A protein surface on which leucines, methionine and aromatic rings lie beside charged side chains poses a double problem. A binder must cover the nonpolar groups closely enough to exclude water, without burying a charge that has no partner. The target here, a DNA-binding NarL/FixJ family response regulator from Chitinophagaceae (possibly a single domain of it), presented such a surface. All structures and effects described here were computed, not measured.

Target sequence: MPTSEYFLIAEDHGLTNMGYTLFMDLHFRDSNYKIVNTMKDLQEILEQQGHRFTFAIWDLELTDDDMTNKIDFIEETVQKFPSMYILIVTTKNKLRHVNQLYGAGIRGFLVKDSKETEILNAIQTVLSGQIFESKLVKQYRAMNGSDTKSTSPAEPNPFLSLSRREQQVLRQILEGQRLKDISSDIGVKQSTIATYKHRLLEKVNARNIIELHEMARLHNFV

Starting binder, a 66-residue minibinder: SNYTPEEKARVEKDYPWLIDMAQRIIREYGEGKLKLKDGSPAANADIARKAEELLRKKEELMAALQ

Folding the sequences together gives this model.
């Protein structure tokens, strides 16, 4: 089990790499992270260990592809790796796509000229299980109305409906942790954990732990 | 150089929080105010050194355009 979060940082500049290394040393010293600088390296690291990441900081300028392809890739990534929350930090001209990006499943969007404290607040908000919307994003979305999602995955990932707490409990169950040990870690009764396990099985449409494990593998939860 | 004038302008404009952070770290270290939760004097010095490297690299990028 990681002692803290595991960050994936997708940026295309050497200076930005130095900046995020400094940021992580300052604010997240106990967290592991990886920085990738090309689309090829991003795709490779997701294929090899995408299920291990819990958080991604992702610059849309990493590639010069069109925004439709970028949004499709993000949506596919969200569906494929439900344990990894995505925060977009990118140039202001990408704001026009923010409704499509949230529809694809990102948990936050910031422009690169945001202050250090806002970046940190956005990360902490998303890690708490919430969706982060800056004032700028809220204003943009209000002016452009509520959007329906313009793209949908062909097959929904049932693990996306789980909260961060539910994902943590599920991961402990799948790792073979005994209910009493989960109960002790979380500070609730074993009977409560058993009820929670039942609700998890229903939420993901699994009849037992064996089926739950197979579904988690199929959807890259583990 | 690896940078066009447009790329230089983007670096200056798009990443002010990283530069501001590095400048703040250097200032706080010099004033003896830099505190990390688990930071030793060696860890504080290392972070300050990294902040100085970031600002030096920014200078190199700006110089390469002129």

The binder's second and third helices lay across target Leu15, Met18, Leu22, Phe23 and Leu26, with salt bridges to target Asp25 and Glu116. Every mutation was made in the binder, and each mutant was built from and compared with the incumbent, the best design up to that point.

The first mutant had histidine in place of Arg24 and arginine in place of Leu54. Predicted affinity fell sharply. Arg24 had paired with target Glu116, and Leu54 had rested against target Leu15 and Met18. The mutant could not be placed reliably on the target, so its contacts were unknown. Plausibly, the shorter, mostly neutral histidine gave up a salt bridge while arginine brought charge into a nonpolar patch.

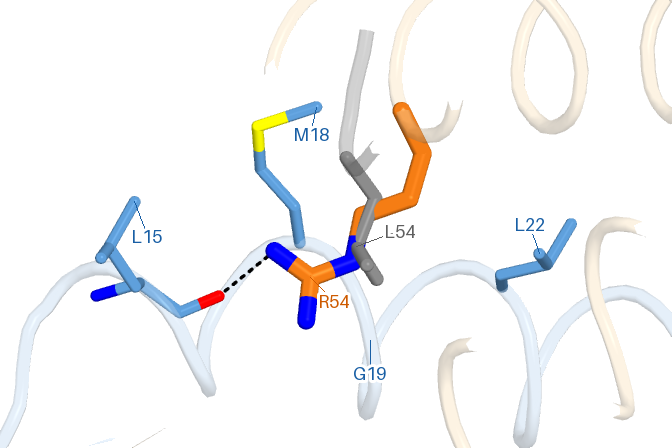
Arginine (orange, new) in place of Leu54 (gray, old), with target Leu15, Met18, Gly19 and Leu22 in blue. In every panel, a dashed line is a polar contact in that particular model; some don't hold up in repeat predictions, and the text doesn't count them.

Valine in place of Met21, with lysine in place of Ile25, gave a large predicted loss. Met21 had reached target Leu22, Phe23, Leu26 and Glu116, whereas valine touched only Glu116. Lysine kept Ile25's contact with target Leu26 but not with Leu22. Uncovering this hydrophobic cluster was the likely cost.

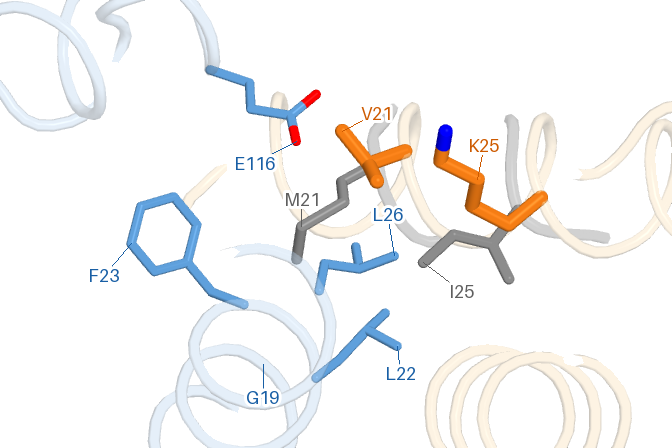
Valine in place of Met21 and lysine in place of Ile25, near target Leu22, Phe23 and Leu26.

The next mutant carried valine in place of Trp17, glutamate in place of Leu36 and phenylalanine in place of Leu54. It was a poorer predicted binder. Valine lost the tryptophan's contacts with target Tyr20 and Phe23, and glutamate left target Leu26, which Leu36 had covered. Phenylalanine kept the contacts of Leu54 and added target Gly19, but the combination apparently gave up more than it gained.

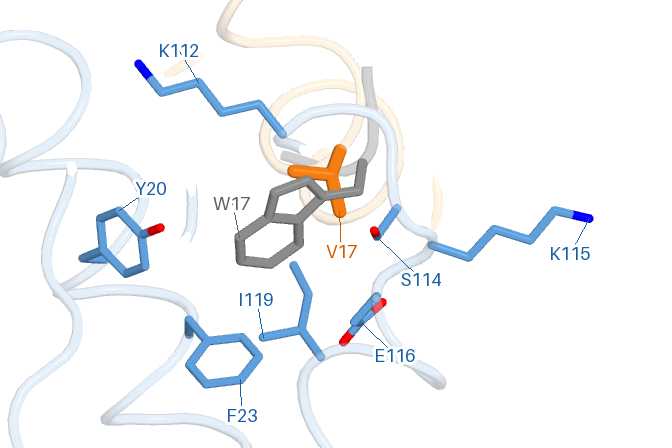
Valine in place of Trp17, near target Tyr20, Phe23, Lys115 and Ile119.

With valine in place of Leu18 and leucine in place of Ile47, predicted affinity rose. Ile47 had lain against the charged target Asp25, while leucine met target Leu22 and Leu26, a better chemical match. Valine kept target Gly19 and released Thr16. Since binder Met21 now reached that glycine too, the smaller residue may have let the helices settle closer. Both mutations were carried forward.

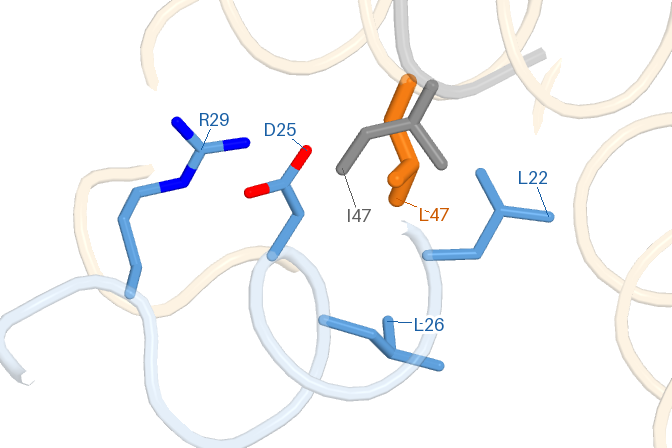
Leucine in place of Ile47, near target Leu22, Asp25 and Leu26.

Threonine in place of Asp14, proline in place of Tyr15 and proline in place of Lys37 together brought a predicted gain. Position 14 moved from target Lys112 to Leu15, and Pro15 lay against target Thr16 and Lys112, where tyrosine had met His13 and Thr16. Binder Arg10 gained a backbone hydrogen bond to target His13, and binder Asp38 a salt bridge to target Arg29. Pro37 made no lasting contact, but prolines restrict the backbone and may have shaped both loops favorably. This mutant became the incumbent.

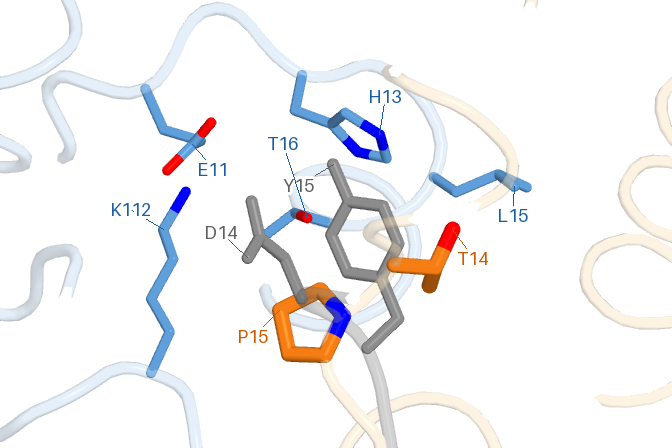
Proline in place of Tyr15 and threonine in place of Asp14, near target Leu15, Thr16 and Lys112.

The following mutant combined valine in place of Thr14, leucine in place of Val18, isoleucine in place of Leu34 and glutamine in place of Glu53. Predicted affinity fell. Leu18 added target Thr16 and Tyr20, yet binder Trp17 and Met21 both lost target Gly19, as though the longer side chain propped the surfaces apart. Val14 kept target Leu15, Ile34 lost a faint touch on target Leu26, and Gln53 only grazed target Met18.

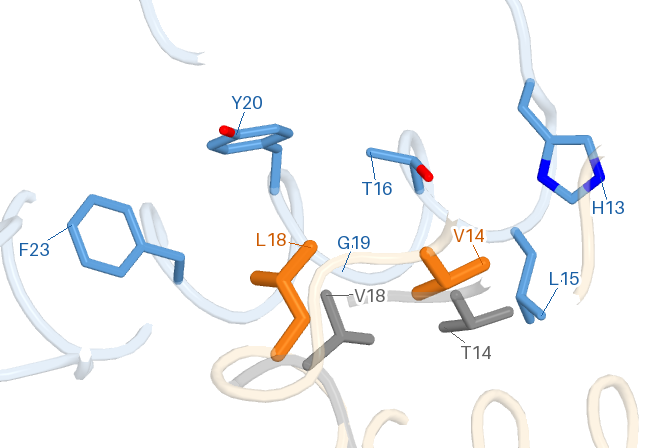
Leucine in place of Val18 and valine in place of Thr14, near target Leu15, Thr16, Gly19 and Tyr20.

Alanine in place of Gly30 and valine in place of Leu55 left predicted affinity essentially unchanged. Neither position had lasting contact with the target before or after, and the incumbent was retained.

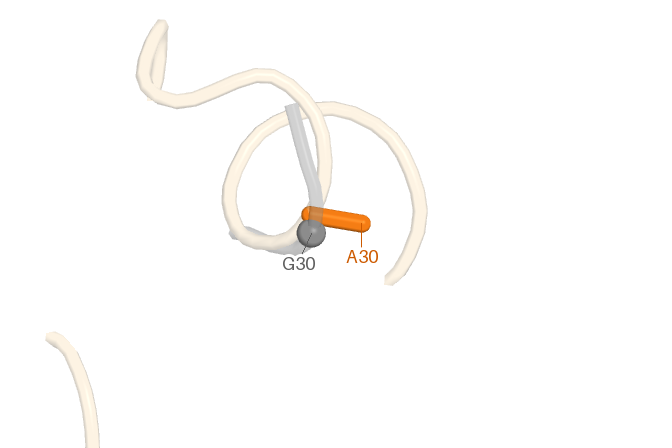
Alanine in place of Gly30, with no target residue close enough to be drawn.

Tyrosine in place of Leu54, with isoleucine in place of Leu61, made a poorer predicted binder. The ring extended from target Met18 to Leu15 and Leu22, and position 61 stayed on target Leu15. However, binder Thr14, Trp17 and Ile25 lost target Leu15, Gly19 and Leu22, respectively. Extra bulk at one point may have loosened the fit elsewhere.

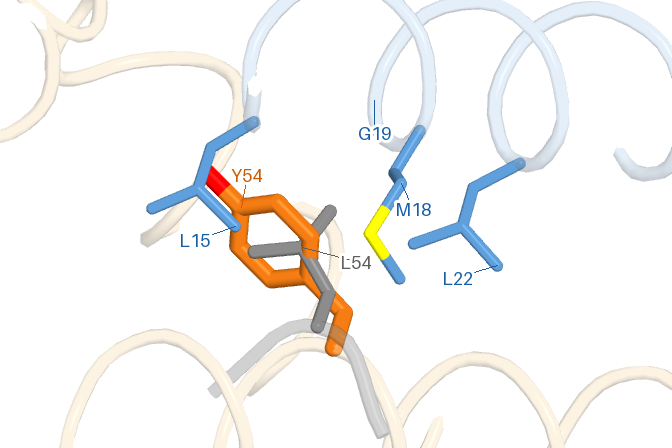
Tyrosine in place of Leu54, near target Leu15, Met18 and Leu22.

A mutant with tryptophan in place of Thr14 and valine in place of Trp17 showed a predicted loss. Val17 could not reach target Gly19, Tyr20 or Phe23, a span well suited to a broad indole ring. Trp14 merely kept threonine's contact with target Leu15, and binder Arg10 lost its hydrogen bond to target His13.

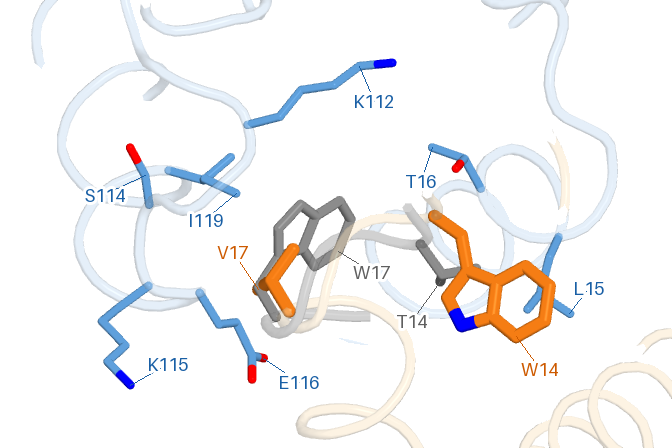
Valine in place of Trp17 and tryptophan in place of Thr14, near target Leu15, Lys115 and Ile119.

Next came leucine in place of Arg10, tyrosine in place of Val18 and leucine in place of Ala22. Predicted affinity dropped steeply. Leu10 kept the backbone bond to target His13 and added Gly14 and Leu15, but lost the salt bridge to target Asp12. Tyr18 reached target Leu15 as well as Gly19, while position 22 still only brushed target Leu22. Binder Ala51 lost that leucine and binder Asp38 lost target Arg29, suggesting that the larger side chains disturbed the seating of the binder.

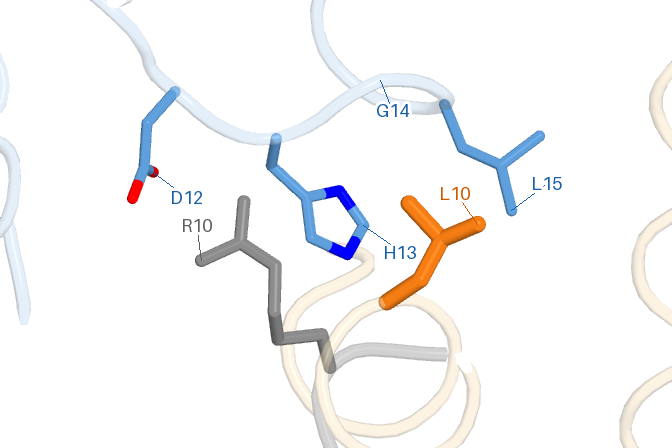
Leucine in place of Arg10, near target Asp12, His13, Gly14 and Leu15.

Phenylalanine in place of Arg10 and proline in place of Val11 made no appreciable difference to predicted affinity, so the incumbent stayed. Phe10 gave up the salt bridge to target Asp12 but kept the backbone bond to His13, and position 11 shifted its light touch from target His13 to Leu15. The salt bridge thus seemed dispensable, at least in this pairing.

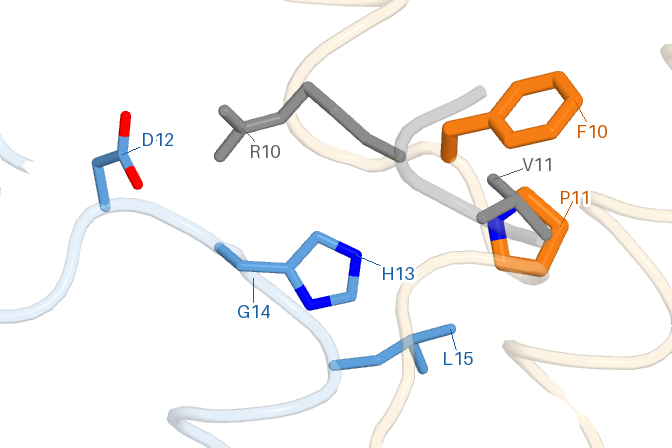
Phenylalanine in place of Arg10 and proline in place of Val11, near target Asp12, His13 and Leu15.

Isoleucine in place of Met21, glycine in place of Asp38, lysine in place of Asn44 and tyrosine in place of Lys58 produced a better predicted binder. Ile21 let go of target Gly19 but, unlike the shorter valine, retained Leu22, Phe23 and Leu26. Gly38 met target Arg29 with a backbone hydrogen bond instead of a salt bridge. Tyr58 offered target Leu15 a ring instead of a charged chain, and Lys44 stayed clear of the target. A close approach of like charges, binder Asp46 and target Asp25, also disappeared. No single mutation could be credited, and all were carried forward.

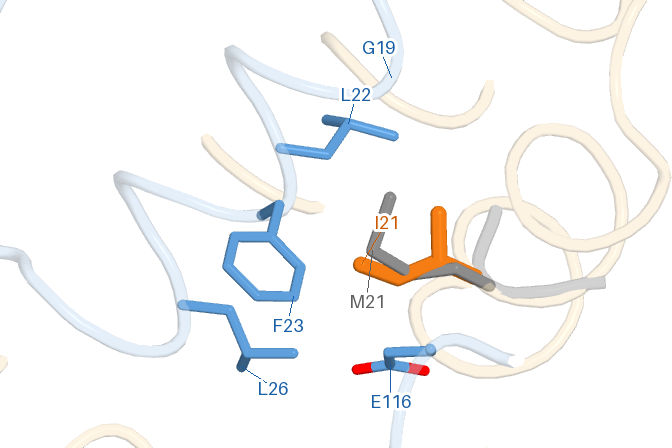
Isoleucine in place of Met21, near target Leu22, Phe23, Leu26 and Glu116.

Valine in place of Ala22, leucine in place of Ile25, methionine in place of Leu47 and alanine in place of Leu61 lowered predicted affinity. Met47 traded target Leu22 for Asp25, and binder Ile21 also lost Leu22, so poorer cover of that leucine was a plausible cause. Positions 22 and 25 kept their contacts, while Ala61 lost a marginal one with target Leu15.

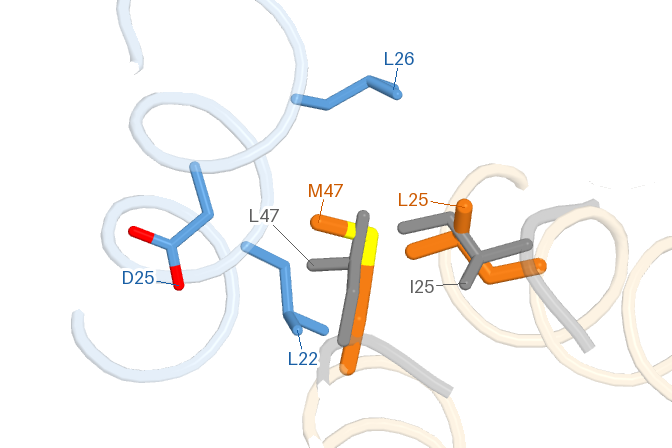
Methionine in place of Leu47 and leucine in place of Ile25, near target Leu22, Asp25 and Leu26.

A predicted loss followed from histidine in place of Arg10, arginine in place of Leu34 and asparagine in place of Lys50. The salt bridges from position 10 to target Asp12 and from position 50 to target Asp25 both vanished. Arg34 made no lasting contact, and neighboring Leu36 came away from target Leu26 and Arg29. Since the Asp12 bridge had been lost harmlessly before, the other changes were likelier causes.

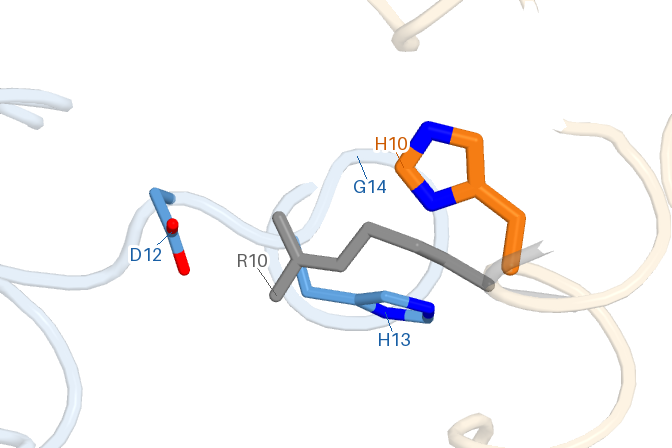
Histidine in place of Arg10, near target Asp12, His13 and Gly14.

With glutamine in place of Arg10 and leucine in place of Val18, predicted affinity declined. Gln10 lost both the salt bridge to target Asp12 and the backbone bond to His13. Leu18 added target Tyr20, but binder Trp17 lost target Gly19 and binder Ile21 lost target Leu22, again suggesting crowding at position 18.

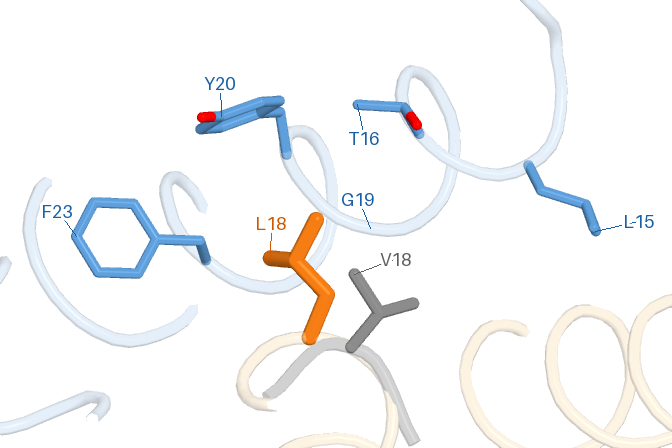
Leucine in place of Val18, near target Thr16, Gly19 and Tyr20.

Isoleucine in place of Thr14 and tyrosine in place of Leu34 yielded a poorer predicted binder. Ile14 touched target His13 and Leu15 just as threonine had, and Tyr34 lost only a faint contact with target Leu26. Binder Asp46 again approached target Asp25, but the contacts offered no clear explanation.

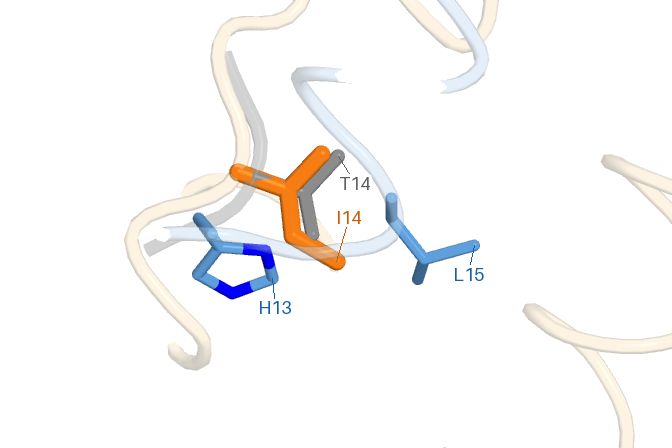
Isoleucine in place of Thr14, near target His13 and Leu15.

Valine in place of Lys35, with aspartate in place of Glu53, was neutral for predicted affinity and was not kept. Position 35 skimmed target Leu26 either way. The shorter aspartate drew back from target Met18, a contact that apparently mattered little.

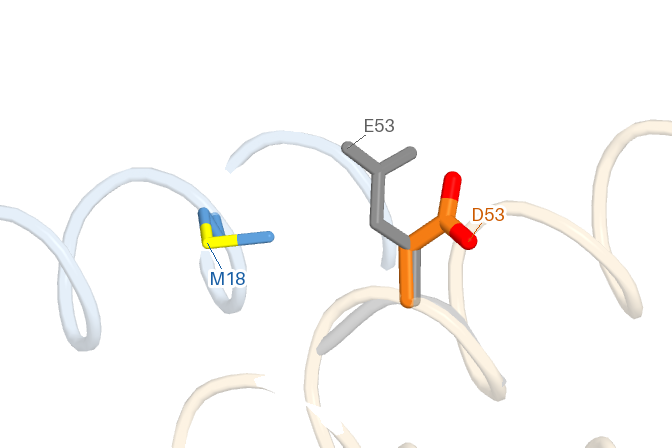
Aspartate in place of Glu53, near target Met18.

Another mutant bore isoleucine in place of Thr14, arginine in place of Leu47, tyrosine in place of Ala51 and methionine in place of Leu54. The predicted loss was large. Arg47 formed a salt bridge and Tyr51 a hydrogen bond with target Asp25, but position 47 abandoned target Leu22 and Leu26. Met54 lost target Leu15, while Ile14 and the backbone of binder Arg10 lost their holds on target His13. New polar bonds at the rim seemed a poor exchange for hydrophobic cover.

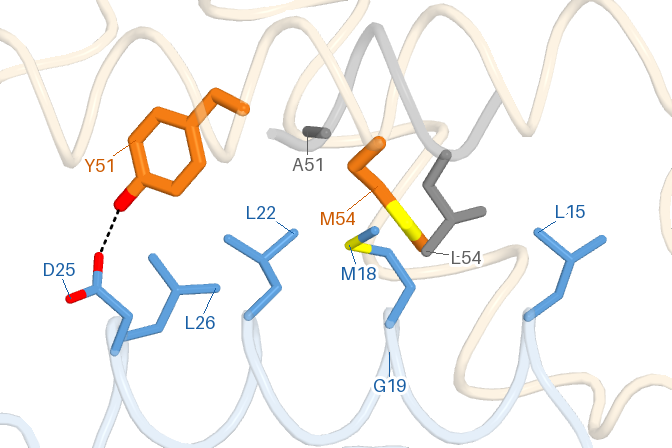
Methionine in place of Leu54 and tyrosine in place of Ala51, near target Leu15, Met18, Leu22 and Asp25.

The best design overall was the incumbent that introduced Ile21, Gly38, Lys44 and Tyr58, having inherited Thr14, Pro15, Val18, Pro37 and Leu47. It was a far better predicted binder than the starting design, with a confidently modelled interface.

Final binder: SNYTPEEKARVEKTPPWVIDIAQRIIREYGEGKLKLPGGSPAAKADLARKAEELLRKYEELMAALQ

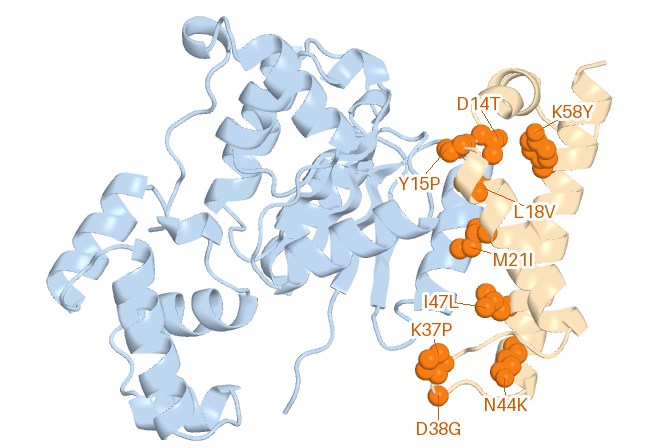
The final complex, with the target in pale blue, the binder in pale orange and side chains that differ from the start as orange spheres.

Because mutations always came in groups, the preferences of individual positions remained inferences. The predictions favored closely fitted nonpolar side chains over the target's hydrophobic face: binder Ile21, Ile25 and Leu47 on target Leu22 and Leu26, binder Leu54 across target Leu15, Met18 and Leu22, and the broad ring of binder Trp17 against target Tyr20 and Phe23. They favored a compact valine at binder position 18, opposite target Gly19, and binder Thr14 and Pro15 beside target Leu15 and Thr16. At the rim, the best design kept positive charges, binder Arg24 and Lys50, facing target Glu116 and Asp25, along with backbone hydrogen bonds to target His13 and Arg29. The predictions disfavored charge at binder positions 25, 47 and 54, valine at 17 or 21, and added bulk at 14, 18 or 54, even when the larger side chain made new contacts of its own.